User: What is the target, and where does the binder sit on it?
Target: MTVQNALLFLATARRDAALRTELDAQRDDSGALCRLGRARGLEFDPGALQQAFRHEWALRALREGKGGG
Starting nanobody: QVQLVESGGGLVQAGGSLRLSCAVSGRTFSSYNMGWFRQAPGKEREFVAGINSLFGTTYVADSAKGRFTISRDNAKNSVYLQMDSLKPEDTALYYCAATRSLLAGSGVRPSDYDYWGQGTQVTVSS

The two are predicted to dock like this:
């Protein structure tokens, strides 16, 4: 399972209100989130999803932090 | 409906430590992504640290990396910010914030969070 697929899944959800609603309905169930990804052709496991959140947080914080400098 | 109450602020000398607490009312604390923000006079509210609900993943902003640690205790419905090696630049009003949105599990903007506390003042003297 790849972290890249999990990152794509999160990026897709930020652009797709219906997927975002489905994610929020399953926010406490990493297995269900992985099944949502697989249904869209993006396979990842819970560990890959966790790493994707960590990577995304770092990237978003970097973009927002540059405004503080 | 959720309410957030910060505590633990105060006056401390540079190099010192403080531990901030945020008590969260409500039955679903474990489902909230939590963040700490701060605002110095004349500045915008800025992200300090966050912890998400799904994995307990934490992130600390670069300005506080290595010095601040965020943690949560679901049994006590509380989130904490341990602040070590404090600098005068850390002086600010510190806010606790919360949201149930999953994508805010990597939230760094005030708009990513739905609920806010009133803030606790941290003042670091040289």
């Amino acid at each position: 399972m790849t972290v890249q697929n999990a990152l794509l899944f999160l990026a897709t959800a930020r652009r797709d209100a219906a997927l975002r609603t489905e994610l929020d309905a399953q926010r406490d169930d990493s297995g269900a989130l992985c099944r949502l990804g697989r249904a869209r052709g993006l396979e990842f496991d819970p560990g890959a999803l966790q790493q994707a959140f960590r990577h995304e947080w770092a990237l978003r914080a970097l973009r927002e932090g540059k405004g503080g400098g | 409906q959720v309410q957030l109450v910060e505590s633990g602020g105060g006056l401390v000398q540079a190099g010192g430590s403080l531990r901030l607490s945020c008590a969260v009312s409500g039955r679903t604390f474990s489902s909230y992504n939590m963040g700490w923000f701060r605002q110095a006079p004349g500045k915008e509210r800025e992200f300090v640290a966050g912890i998400n609900s799904l994995f307990g993943t934490t992130y600390v902003a670069d300005s506080a990396k290595g010095r601040f640690t965020i943690s949560r205790d679901n049994a006590k419905n509380s989130v904490y910010l341990q602040m070590d090696s404090l600098k005068p630049e850390d002086t600010a009003l510190y806010y606790c914030a919360a949201t149930r949105s999953l994508l805010a599990g990597s939230g760094v903007r005030p708009s990513d969070y739905d609920y806010w506390g009133q803030g606790t003042q941290v003042t670091v003297s040289s």

Reply: The target is a Nif11 family protein, or possibly one domain of it, from an unclassified Sphingomonas. The site is mostly helical, with nonpolar residues such as Leu23, Phe53 and Trp57 amid charged ones such as Arg20, Arg27 and Arg60. The nanobody meets it mainly through its CDR2 and CDR3 loops. Numbering runs sequentially along each chain, without an antibody scheme.

All structures and binding outcomes here are computational estimates, and none has been measured. Each variant is compared with the reference, the best design so far.

User: What does Ser31Ala/Gly107Val do to the starting nanobody?

Reply: The predicted effect is negative. Originally, Ser31 in CDR1 hydrogen-bonds to the target's Asp28, and the backbone of Gly107 in CDR3 to its Trp57. The variant has no reliable pose, so either the lost hydroxyl or the added bulk could be responsible.

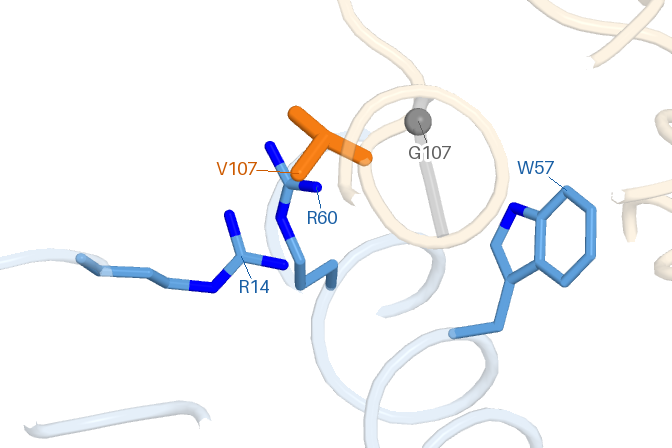
Gly107Val, overlaid on the earlier pose near the target's Arg14, Trp57 and Arg60, with the old side chain gray, the new one orange and target residues blue. Each close-up shows one of several predicted models, with close polar atoms joined by dashes; the description keeps to bonds found in a majority of the models.

User: And Ser53Tyr/Ser106Thr?

Reply: The prediction is essentially unchanged. In CDR2, Ser53 only grazes the target's Asp28, whereas tyrosine lies against its Arg27 and bonds to that backbone. In CDR3, Thr106 gains the target's Phe53 but drops serine's hydrogen bond to Glu56. The binder's Leu54 and Leu102 also lose contacts, so gains and losses may cancel.

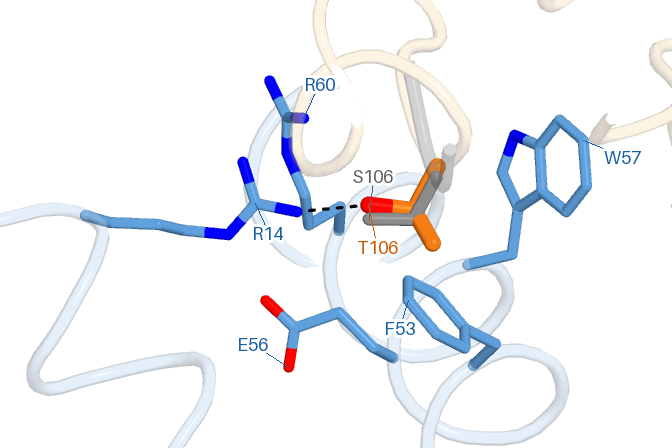
Ser106Thr with the target's Arg14, Phe53, Glu56, Trp57 and Arg60.

User: How does Leu103Tyr fare?

Reply: It comes out behind in the prediction. This CDR3 leucine nestles among the target's Ala13, Arg14, Arg20 and Leu23. Tyrosine leaves the pose uncertain, perhaps because its long, rigid ring does not fit there.

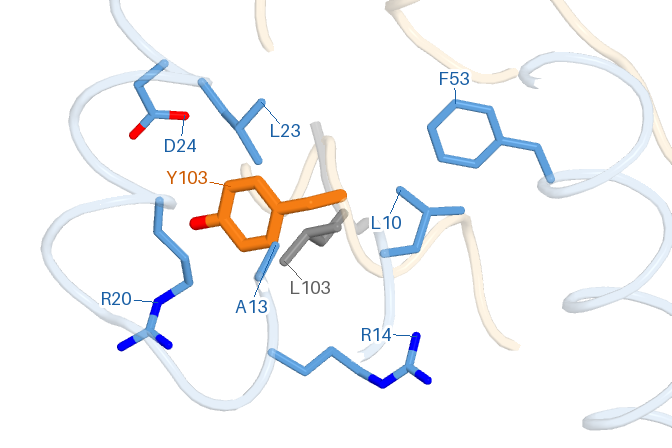
Leu103Tyr with the target's Ala13, Arg14, Arg20 and Leu23.

User: What about Leu103Asn?

Reply: The predicted effect is neutral. Of leucine's packing partners on the target, asparagine keeps only Arg20, and its backbone bonds to Arg60 instead of Arg14. The binder's Asp112 also loses its salt bridge to that Arg60. The contacts do not explain the tie, though size may matter more here than greasiness.

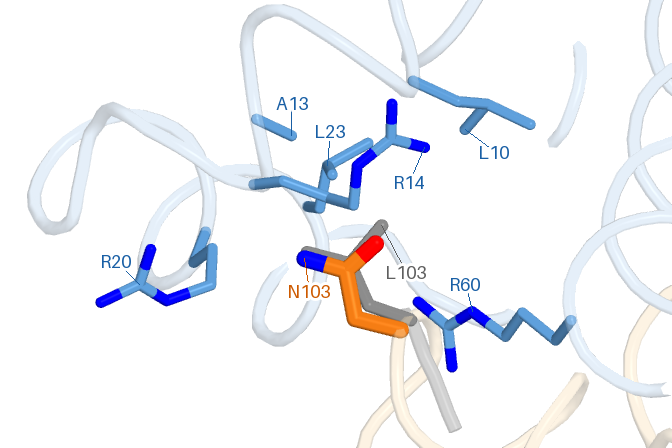
Leu103Asn with the target's Arg14, Arg20, Leu23 and Arg60.

User: What happens with Gly107Pro?

Reply: The prediction puts it behind. Glycine's backbone hydrogen bond to the target's Trp57 may need a geometry that proline, rigid and lacking an amide hydrogen, cannot supply. No dependable pose emerges to confirm that.

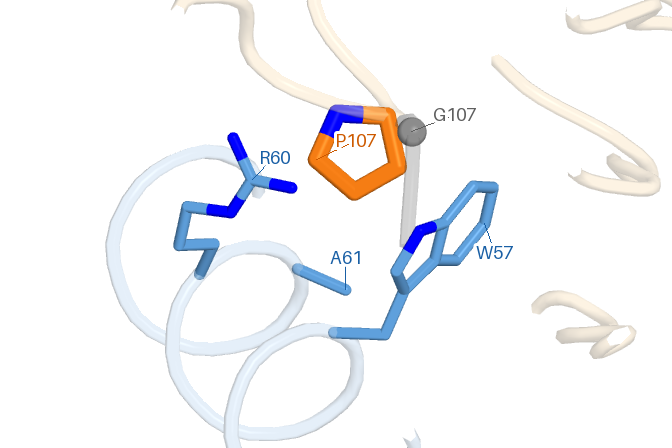
Gly107Pro with the target's Trp57, Arg60 and Ala61.

User: And Ile51Pro?

Reply: The predicted effect is strongly negative. Ile51, at the start of CDR2, hardly meets the target's Trp57, yet the variant cannot be placed with confidence. Proline probably disturbs the strand supporting the loop.

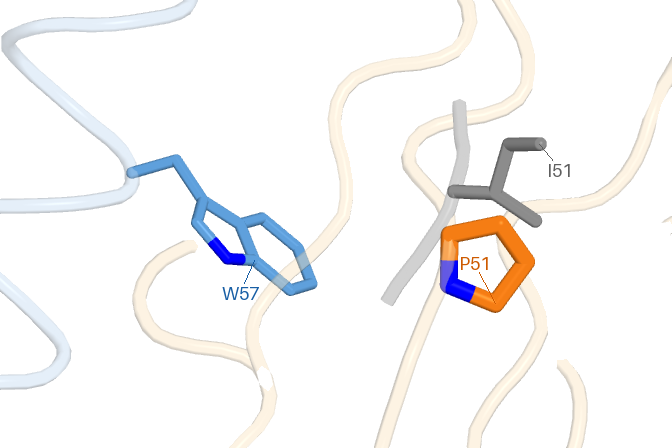
Ile51Pro with the target's Trp57.

User: What does Asn52Gln/Arg109Leu do?

Reply: It comes out ahead in the prediction and becomes the reference. In CDR2, the longer Gln52 rests on the target's Phe53 rather than Trp57, while the binder's Thr57 gains a hydrogen bond to the target's Gln50. In CDR3, Leu109 keeps arginine's packing against the target's Glu64 without putting a positive charge beside its Arg60. Relieved repulsion is plausible, but neither mutation can be credited alone.

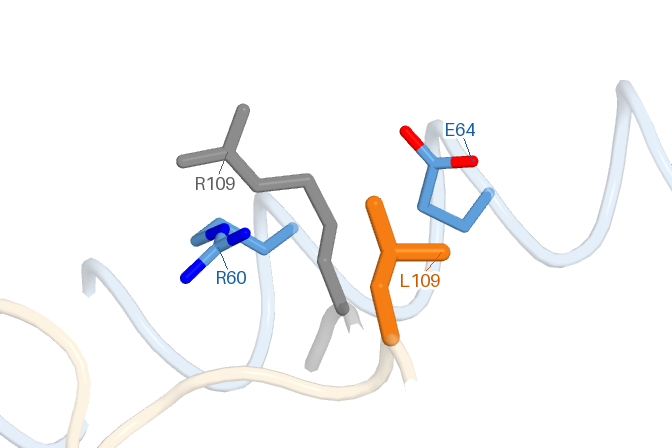
Arg109Leu with the target's Arg60 and Glu64.

User: How about Phe55Trp/Leu109Ala?

Reply: The predicted effect is negative. Phe55 in CDR2 fits among the target's Ser30, Pro46, Leu49, Gln50 and Phe53, and the larger tryptophan loses Pro46. The short Ala109 scarcely reaches the target's Glu64. Either loss of packing could account for the result.

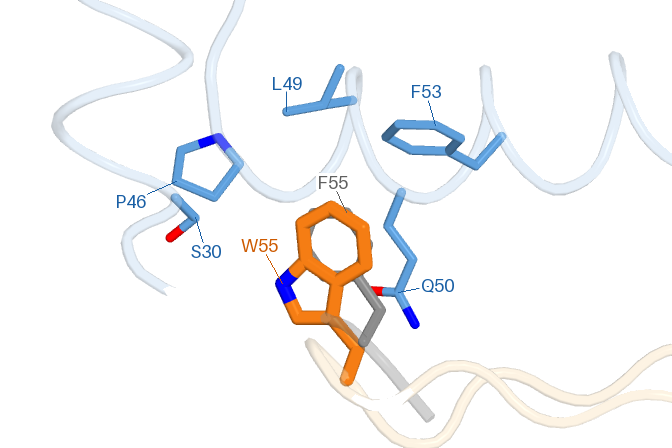
Phe55Trp with the target's Ser30, Pro46, Leu49, Gln50 and Phe53.

User: And Leu102Asn?

Reply: This variant falls behind in the prediction. Leu102 in CDR3 fills a largely nonpolar pocket lined by the target's Leu23, Arg27, Leu33 and Phe53, and its backbone bonds to Asp24. Asparagine holds no lasting contact, and the binder's Ser31 and Thr57 lose their hydrogen bonds. A polar amide seems poorly suited to this pocket.

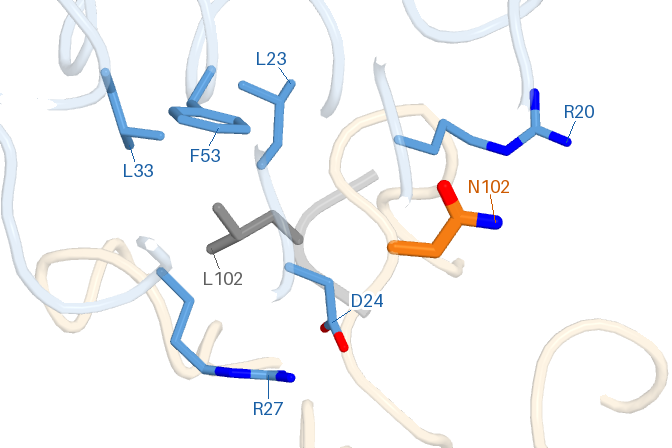
Leu102Asn with the target's Leu23, Asp24, Arg27, Leu33 and Phe53.

User: What comes of Ala104Glu?

Reply: It comes out level in the prediction, so the reference stays. This CDR3 alanine just brushes the target's Arg60, while glutamate forms salt bridges with its Arg20 and Arg60. The cost of pulling water away from those charges may offset their attraction.

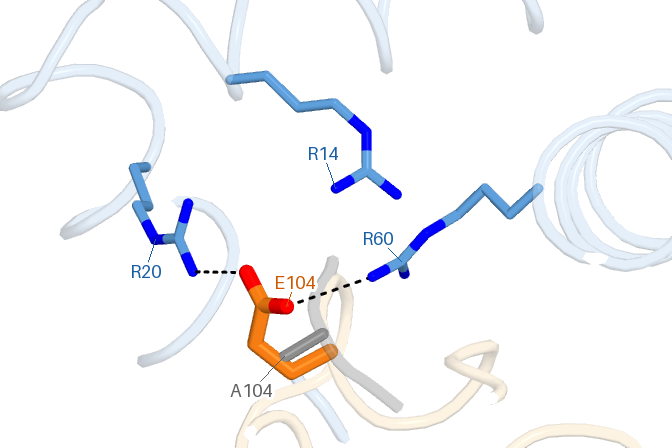
Ala104Glu with the target's Arg14, Arg20 and Arg60.

User: What about Arg100Pro/Val108Leu?

Reply: The predicted effect of this CDR3 pair is negative. Pro100 keeps the backbone bond to the target's Arg27 and removes a like charge, but gives up packing there. Leu108 extends valine's contact with the target's Ala61 to Trp57 and Arg60. Lost packing, loop stiffening or crowding could be responsible, and the two mutations cannot be separated.

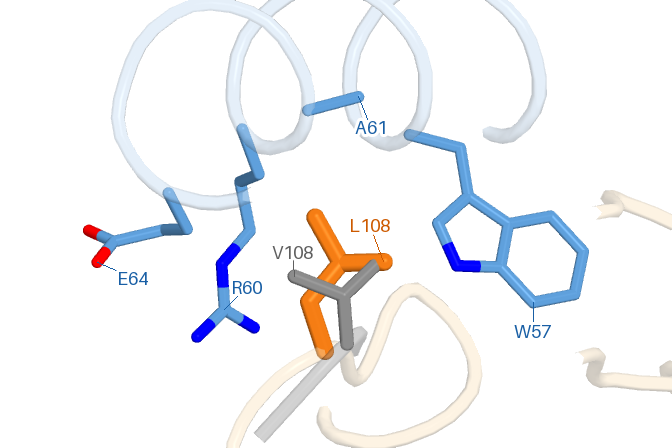
Val108Leu with the target's Trp57, Arg60, Ala61 and Glu64.

User: How does Gly105Leu do?

Reply: It comes out behind in the prediction. This CDR3 glycine only skims the target's Trp57. Leucine reaches the target's Phe53, but the binder's neighboring Ser106 loses its backbone bond to Trp57, suggesting that the added side chain distorts the loop.

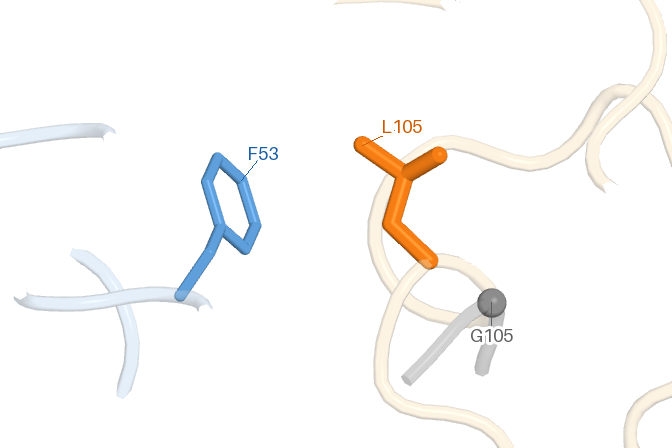
Gly105Leu with the target's Phe53.

User: And Gly107Ile?

Reply: The predicted effect is negative. Isoleucine makes only faint contact with the target's Trp57, and the backbone bonds to it from binder positions 106 and 107 disappear. Together with the proline and valine variants, this suggests the turn needs glycine's small size or backbone freedom.

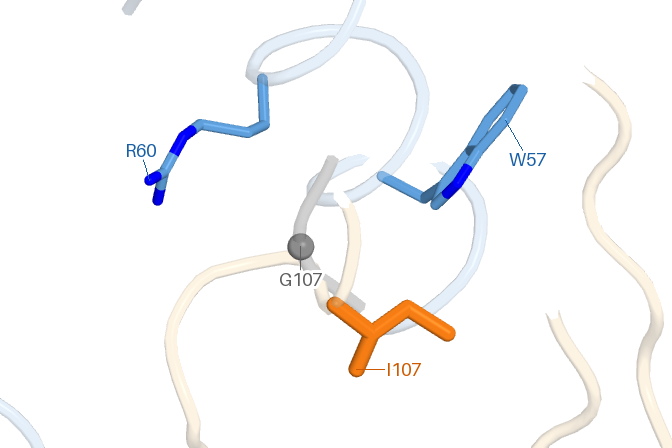
Gly107Ile with the target's Trp57 and Arg60.

User: What does Leu102Trp do?

Reply: It ends up behind in the prediction. Tryptophan keeps leucine's packing partners and adds the target's Leu10 and Leu49, but loses the backbone bond to its Asp24. Since asparagine also trails, the pocket appears to favor a nonpolar side chain of about leucine's size.

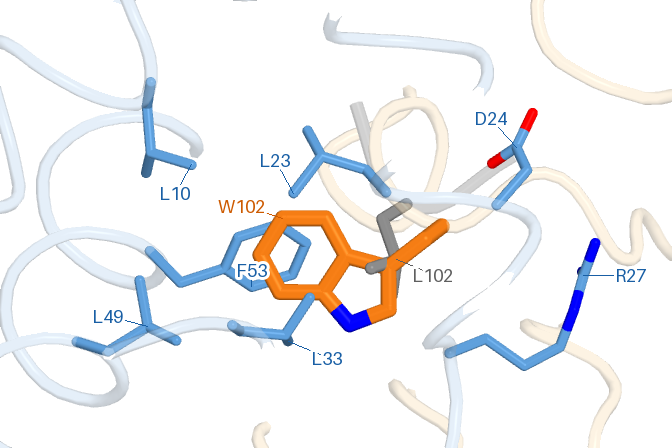
Leu102Trp with the target's Leu10, Leu23, Asp24, Leu33, Leu49 and Phe53.

User: How about Thr57Ile?

Reply: The predicted effect is positive, and this variant is now the reference. In CDR2, threonine hydrogen-bonds to the target's Gln50 and leans on its Arg54. Isoleucine gives up the bond but packs against both, along with the target's Phe53 and Trp57. Covering that aromatic surface probably outweighs the polar contact.

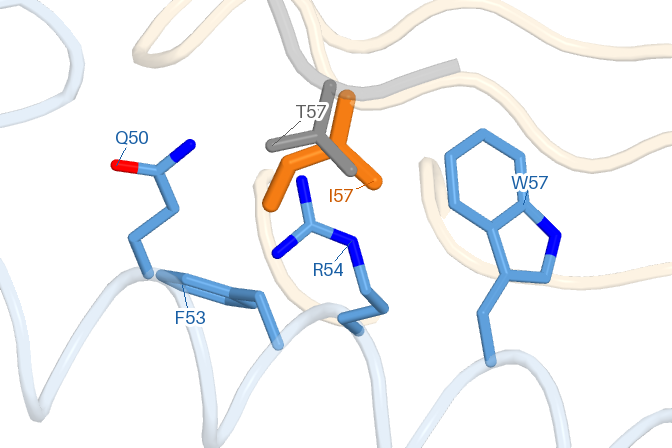
Thr57Ile with the target's Gln50, Phe53, Arg54 and Trp57.

User: And Thr58Ala/Tyr59Phe?

Reply: The prediction hardly moves, and neither CDR2 mutation is kept. Thr58 has only marginal contact with the target's Trp57, and alanine has none that persists. Phe59 covers the target's Trp57, Ala58 and Ala61 just as tyrosine does, so the hydroxyl looks dispensable.

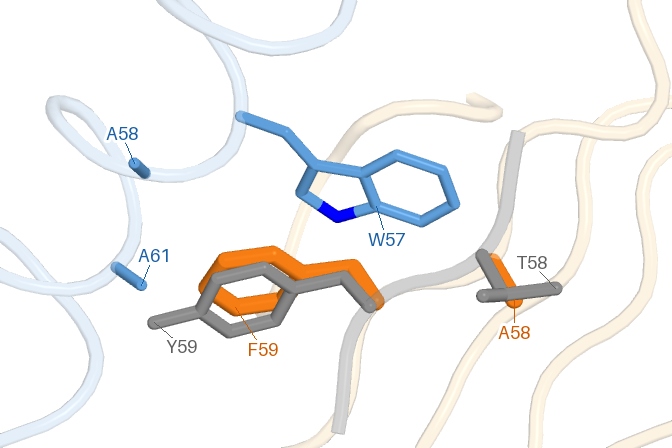
Thr58Ala/Tyr59Phe with the target's Trp57, Ala58 and Ala61.

User: What happens with Tyr59Val?

Reply: It comes out behind in the prediction. Valine still touches the target's Trp57 and Ala61 but misses its Ala58, and the binder's framework Phe47 loses contact with Trp57. Despite new contacts elsewhere, a broad ring seems to cover this helix better.

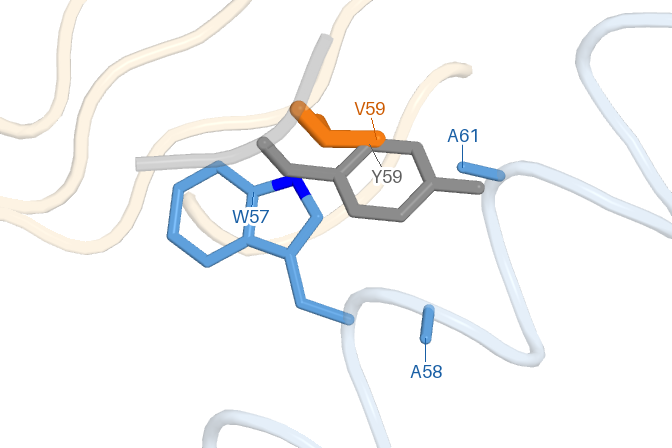
Tyr59Val with the target's Trp57, Ala58 and Ala61.

User: What about Ser106Thr by itself?

Reply: The predicted effect is positive, making it the reference. Serine at this stage packs against the target's Trp57 and bonds to it through the backbone. Threonine loses that bond but touches both Trp57 and Phe53, plausibly thanks to its extra methyl group. The earlier tie included Ser53Tyr and a different background, so it did not isolate this mutation.

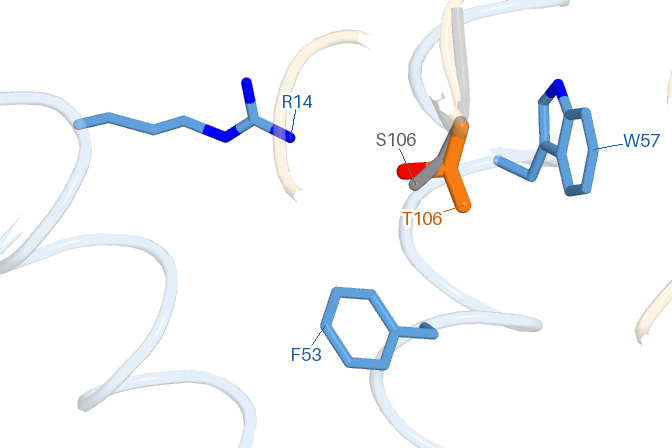
Ser106Thr with the target's Arg14, Phe53 and Trp57.

User: And Thr106Ala?

Reply: It comes out far behind in the prediction. Alanine keeps the target's Trp57 and gains a backbone bond to its Arg60, but no longer reaches Phe53. The binder's Leu102 also loses the target's Leu33. Threonine's branched shape probably fills space that serine and alanine leave open, although the contacts do not fully explain so large a drop.

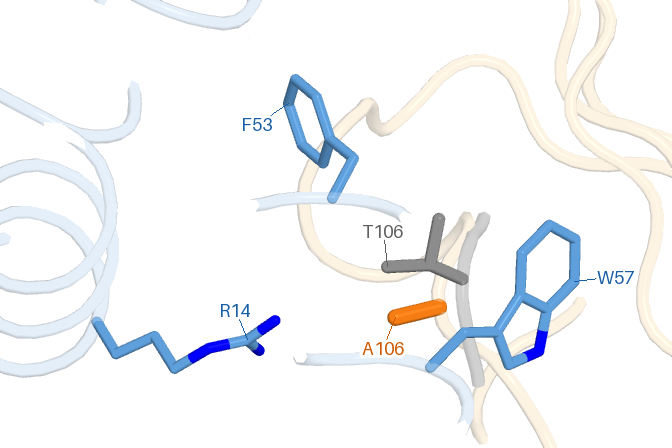
Thr106Ala with the target's Arg14, Phe53 and Trp57.

User: Which design is best overall?

Reply: The one carrying Asn52Gln/Thr57Ile/Ser106Thr/Arg109Leu. It comes out far ahead of the start in the prediction, with a confidently modelled interface.
Final nanobody: QVQLVESGGGLVQAGGSLRLSCAVSGRTFSSYNMGWFRQAPGKEREFVAGIQSLFGITYVADSAKGRFTISRDNAKNSVYLQMDSLKPEDTALYYCAATRSLLAGTGVLPSDYDYWGQGTQVTVSS

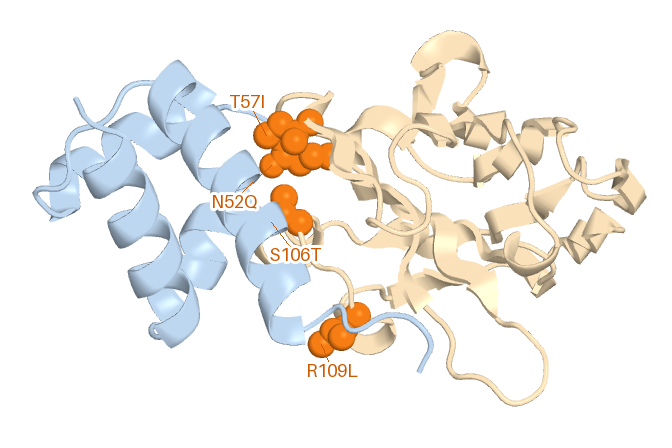
The final complex, with the target pale blue, the binder pale orange and side chains that differ from the start shown as orange spheres.

User: What does this target want from a binder?

Reply: The predictions favor close, well-sized packing around the target's Phe53 and Trp57. In the binder's CDR2, that means a nonpolar isoleucine at 57 and an aromatic ring at 59, with Phe55 retained. In CDR3, it means leucine in the pocket at 102, a branched threonine at 106, and glycine at 105 and 107. Gln52 and an uncharged Leu109 are favored as a pair. Position 103 accepts leucine or asparagine, but not tyrosine.

The predictions argue against proline at binder positions 51 and 107, bulk at the CDR3 glycines, asparagine or tryptophan at 102, and shrinking 59 to valine or 106 to alanine. Extra salt bridges from 104 bring no predicted gain, and reaching more target residues seems to help only when the loop still fits.